Nanobody side chains against a bacterial four helix bundle protein

The target is a bacterial four helix bundle protein, possibly one domain of a longer chain: MKFEDLEVWKTSVELSILVYKQTKTLTDYGFKDQITRSALSIPSNIAEGFDRESNKETLYFLSVAKASCAELRTQIIIGEKVPFLNNEFSEYAKNETLKITTMLKALIRSRRSFN

The starting binder is a nanobody of 124 residues: EVQLVESGGGVVQPGGSLRLSCAASGFSLEFNTLYWYRQAAGIERELIASIKPVDRAYYADSVKGRFTISRDNSENTMYLQMNSLRAEDTGLYYCVKLDKPYTDISEIETHGHWGQGTLVTVSS

Residues are numbered sequentially along each chain, not by an antibody scheme. All structures and binding effects described here are computed, and none is measured in a laboratory.

The site is a mostly helical surface that mixes glutamates with hydrophobic side chains. In the binder's CDR1 loop, S28 and F31 lie near target E88 and F89. In CDR2, K52 and R56 face target E7, E14 and E96, while P53 and V54 meet target Y92 and L18. CDR3 reaches target N95. Each variant makes one swap in the reference, meaning the best design so far, and is compared with it.

The first swap is P101G in CDR3, where proline rests against target N95 and forms a backbone hydrogen bond to it. The variant ranks better and becomes the reference. Glycine only grazes target E91, but binder F31 now meets target Y92, binder K52 pairs with target E7, and binder T103 settles against target N95. A more flexible backbone may let these other residues seat themselves.

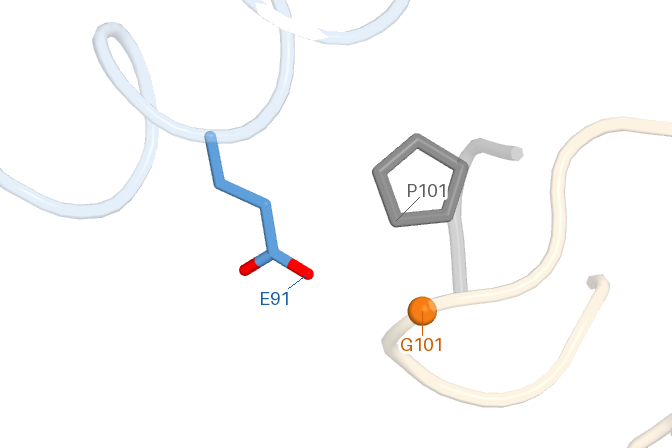
P101G near target E91, with the old binder laid onto the new pose; in close-ups the old side chain is gray, the new one orange and target residues blue. Throughout, dashed lines are the polar contacts of just the one model drawn; the text goes by what most predictions agree on, which may be fewer bonds.

R56Y replaces a CDR2 arginine that forms salt bridges with target E7 and E14 and lies against the like-charged K10. Predicted affinity is lower. Tyrosine keeps only the packing against E14, which suggests that the salt bridges outweigh any repulsion from K10.

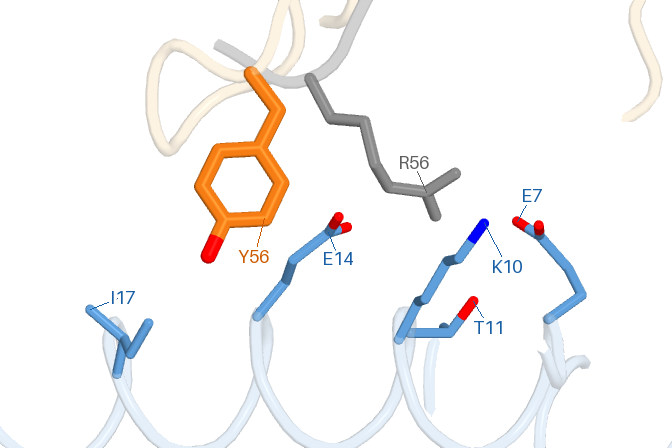
R56Y with target E7, K10, T11, E14 and I17.

Also in CDR2, V54K changes a valine that touches target E14 and L18. This variant ranks far worse. It cannot be placed reliably on the target, so its contacts are unknown, but bringing a charge against the hydrophobic L18 is plausibly costly.

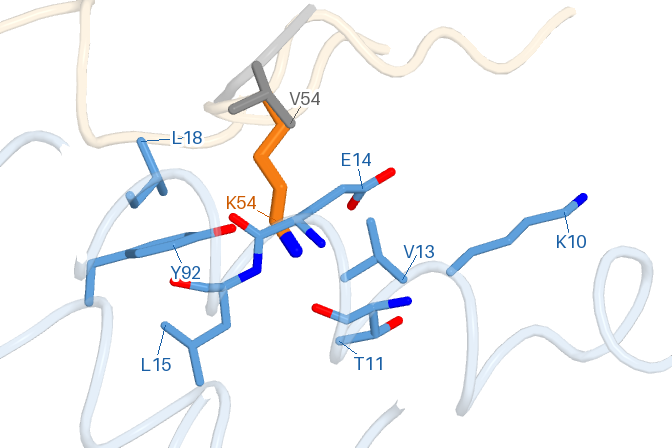
V54K laid onto the earlier design's pose, with target residues including E14, L18 and Y92.

S28Y enlarges a CDR1 serine that has a backbone hydrogen bond to target E88. The predicted effect is negative. Tyrosine keeps the bond and adds packing on E88, but binder F31 loses target Y92. The bulky ring may shift the loop.

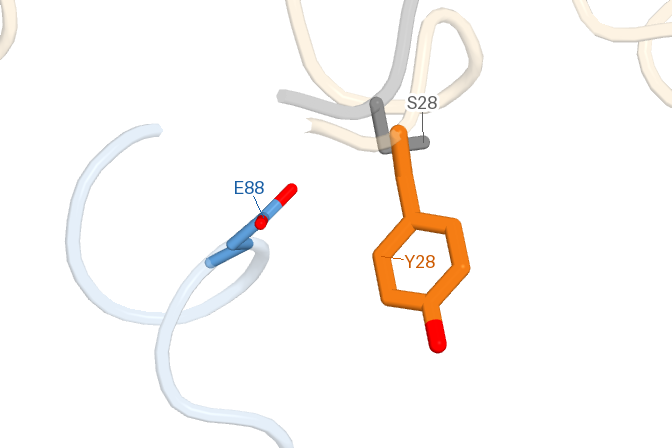
S28Y beside target E88.

T103A trims a CDR3 threonine lying against target N95 and K99. The ranking is about the same, so threonine stays. Alanine still meets N95 and makes a backbone hydrogen bond to K99, while binder F31 loses target Y92. These changes may roughly cancel.

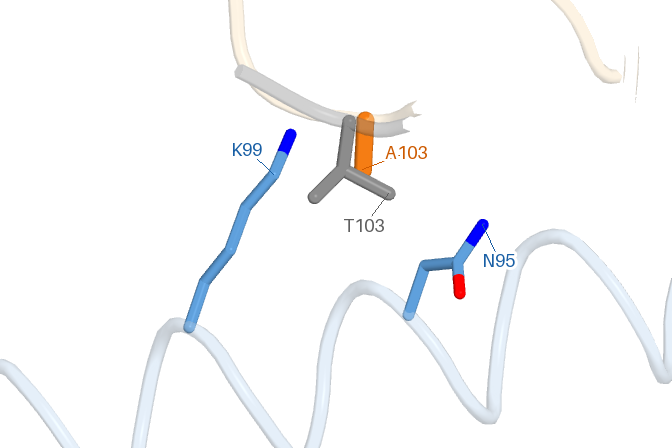
T103A with target N95 and K99.

V54L returns to the CDR2 valine on target E14 and L18. The variant is superior by the score, and the swap is carried forward. Leucine keeps both contacts and also reaches target I17, although binder K52 gives up its salt bridge to target E7. The longer hydrophobic side chain probably covers this patch more fully.

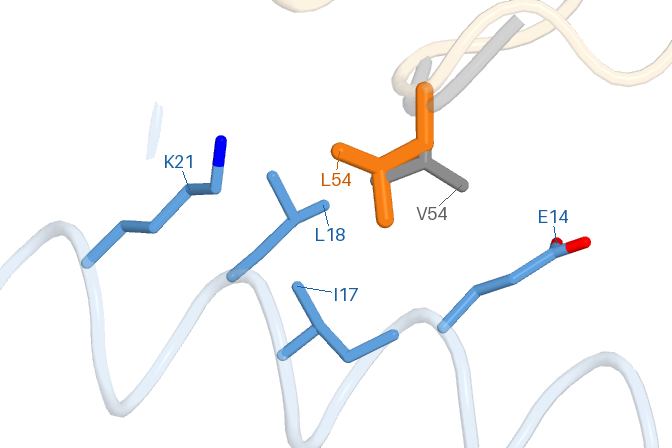
V54L with target E14, I17, L18 and K21.

In CDR3, K100S shortens a lysine that leans on target E91. Predicted affinity is essentially unchanged, and the reference keeps lysine. Serine hardly reaches E91, so that packing seems to contribute little.

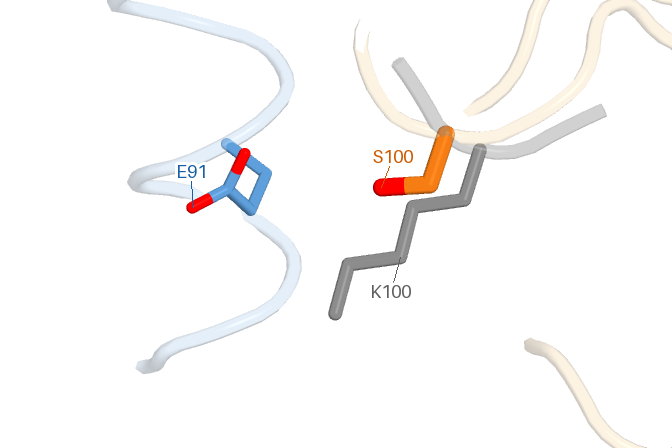
K100S beside target E91.

S28G removes the side chain of the CDR1 serine, whose link to target E88 is a backbone hydrogen bond. The variant ranks about level with the reference and is not kept. Glycine only brushes E88, suggesting that the bond is dispensable.

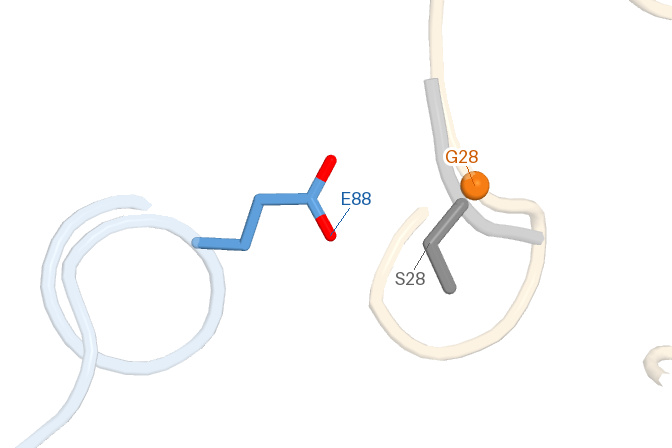
S28G beside target E88.

F31L changes the CDR1 phenylalanine that sits against target Q22, E88 and F89. The result is a poorer predicted binder. Leucine holds E88 and F89 but loses Q22, probably because it spans less surface than the aromatic ring.

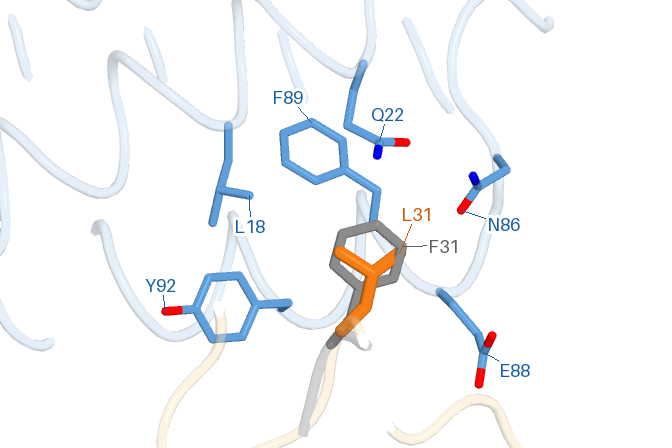
F31L with target L18, Q22, N86, E88, F89 and Y92.

R56G strips away the CDR2 side chain that pairs with target E7 and E14 and rests on K10. Predicted affinity is far lower. Glycine makes no lasting contact, and binder K52 also loses its salt bridge to target E96. Tyrosine at least retains some packing here, so the larger drop may reflect losing charge and packing together, perhaps with a looser loop.

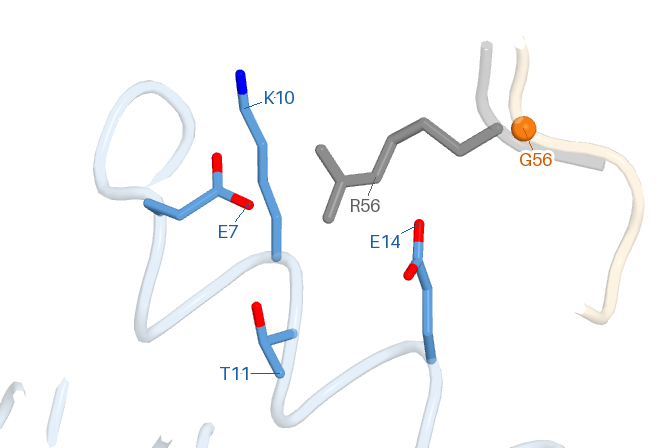
R56G with target E7, K10, T11 and E14.

D99P alters a CDR3 aspartate that has no stable contact with the target. The predicted effect is neutral, and aspartate stays. Proline does not engage the target either, and the loop apparently tolerates its constraint.

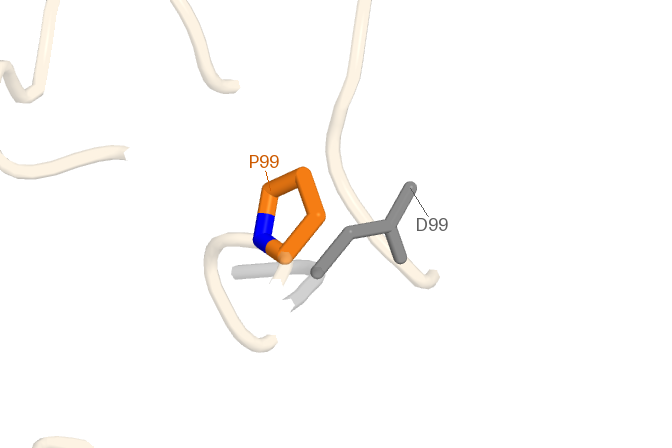
D99P, with no target residue close enough to be drawn.

L54I puts an isomer in place of the CDR2 leucine covering target E14, I17 and L18. The variant is inferior by the score. Isoleucine touches the same residues, so the contacts do not explain the result. Like valine, it branches next to the backbone, a shape that may fit less well than leucine's.

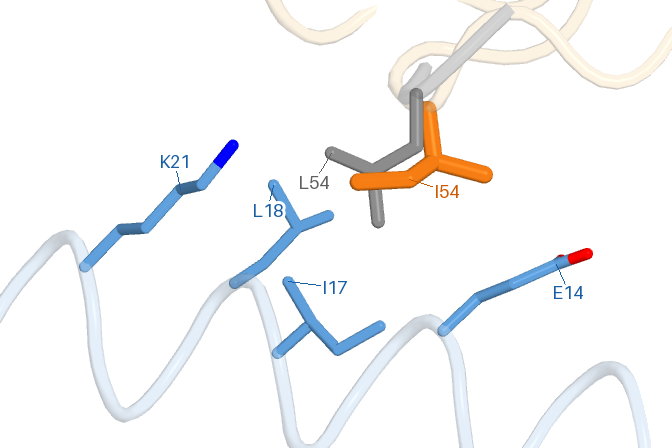
L54I with target E14, I17, L18 and K21.

F31T substitutes a small polar residue for the CDR1 ring on target Q22, E88 and F89. It ranks worse. Threonine retains only F89, while binder N32 gains a hydrogen bond to target E88 and binder P53 meets target L18. These gains apparently cannot replace the ring's broad packing.

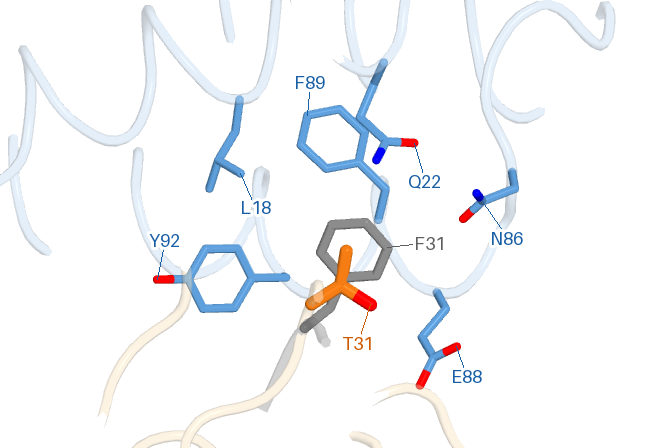
F31T with target L18, Q22, N86, E88, F89 and Y92.

F27H changes another CDR1 phenylalanine, one that only skims target E88. Predicted affinity hardly moves, and the swap is left behind. Histidine is just as peripheral, which probably explains the tolerance. Elsewhere, binder K52 regains its salt bridge to target E7, and binder S28 loses its hydrogen bond to target E88.

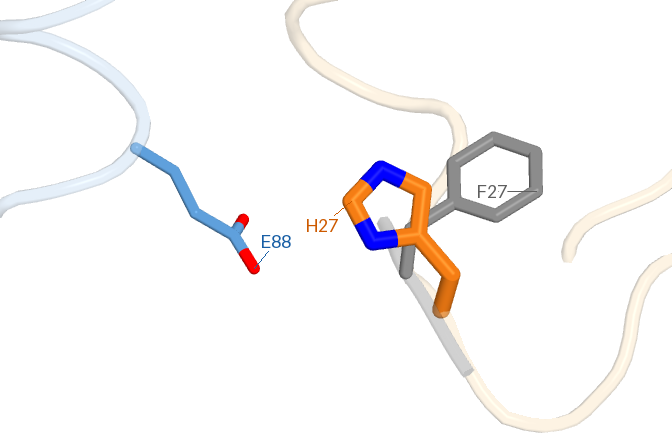
F27H beside target E88.

K52R exchanges one positive residue for another in CDR2, where lysine forms salt bridges with target E14 and E96. The variant is a better predicted binder and becomes the reference. Arginine keeps both partners and comes close to the like-charged target K99, so the contacts alone do not account for the gain. Its broad guanidinium group may bridge the glutamates with better geometry.

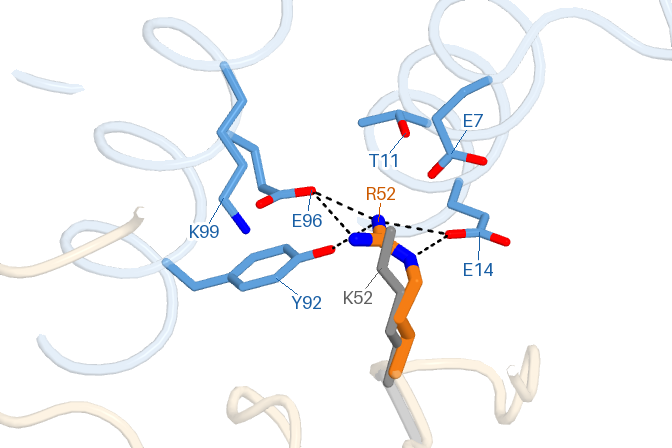
K52R with target E7, T11, E14, Y92, E96 and K99.

Next door, P53D replaces the proline that rests on target Y92. The predicted effect is strongly negative. No dependable bound arrangement emerges, so any explanation is tentative. Aspartate removes a nonpolar ring, frees the backbone and brings negative charge toward an acidic surface, and any of these could contribute.

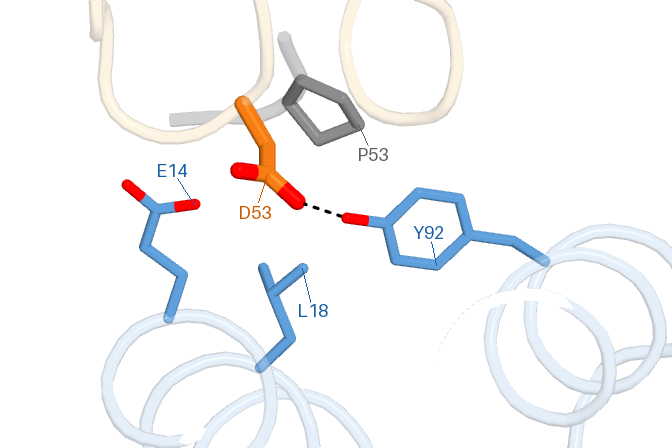
P53D with target E14, L18 and Y92.

The best design overall carries P101G, V54L and K52R. It ranks far better than the start, and its interface is predicted with confidence. Its sequence is: EVQLVESGGGVVQPGGSLRLSCAASGFSLEFNTLYWYRQAAGIERELIASIRPLDRAYYADSVKGRFTISRDNSENTMYLQMNSLRAEDTGLYYCVKLDKGYTDISEIETHGHWGQGTLVTVSS

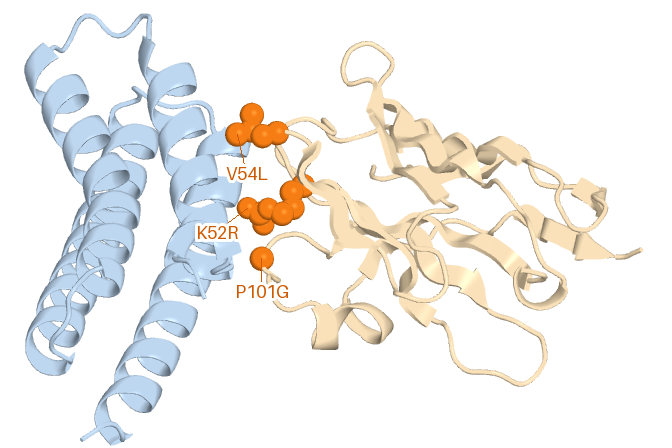
The whole final complex, with the target pale blue, the binder pale orange and the side chains that differ from the start as orange spheres.

Against this target, the predictions favor a CDR2 with positive charges flanking a nonpolar center. Binder R52 pairs with target E14 and E96, and binder R56 with target E7 and E14. Between them, binder P53 rests on target Y92, while leucine at binder position 54 covers target I17 and L18 and is preferred to valine or isoleucine. In CDR1, they favor the large aromatic ring of F31, which in the final model spans target Q22, E88, F89 and Y92. In CDR3, they favor glycine over proline at 101, where the final model shows a backbone hydrogen bond to target E91.

Binder positions 27, 99, 100 and 103 tolerate the one swap tried at each, and 28 accepts glycine but fares worse with tyrosine. The predictions argue against a smaller side chain at 31 or tyrosine at 56, and most strongly against aspartate at 53, lysine at 54 and removing the side chain at 56.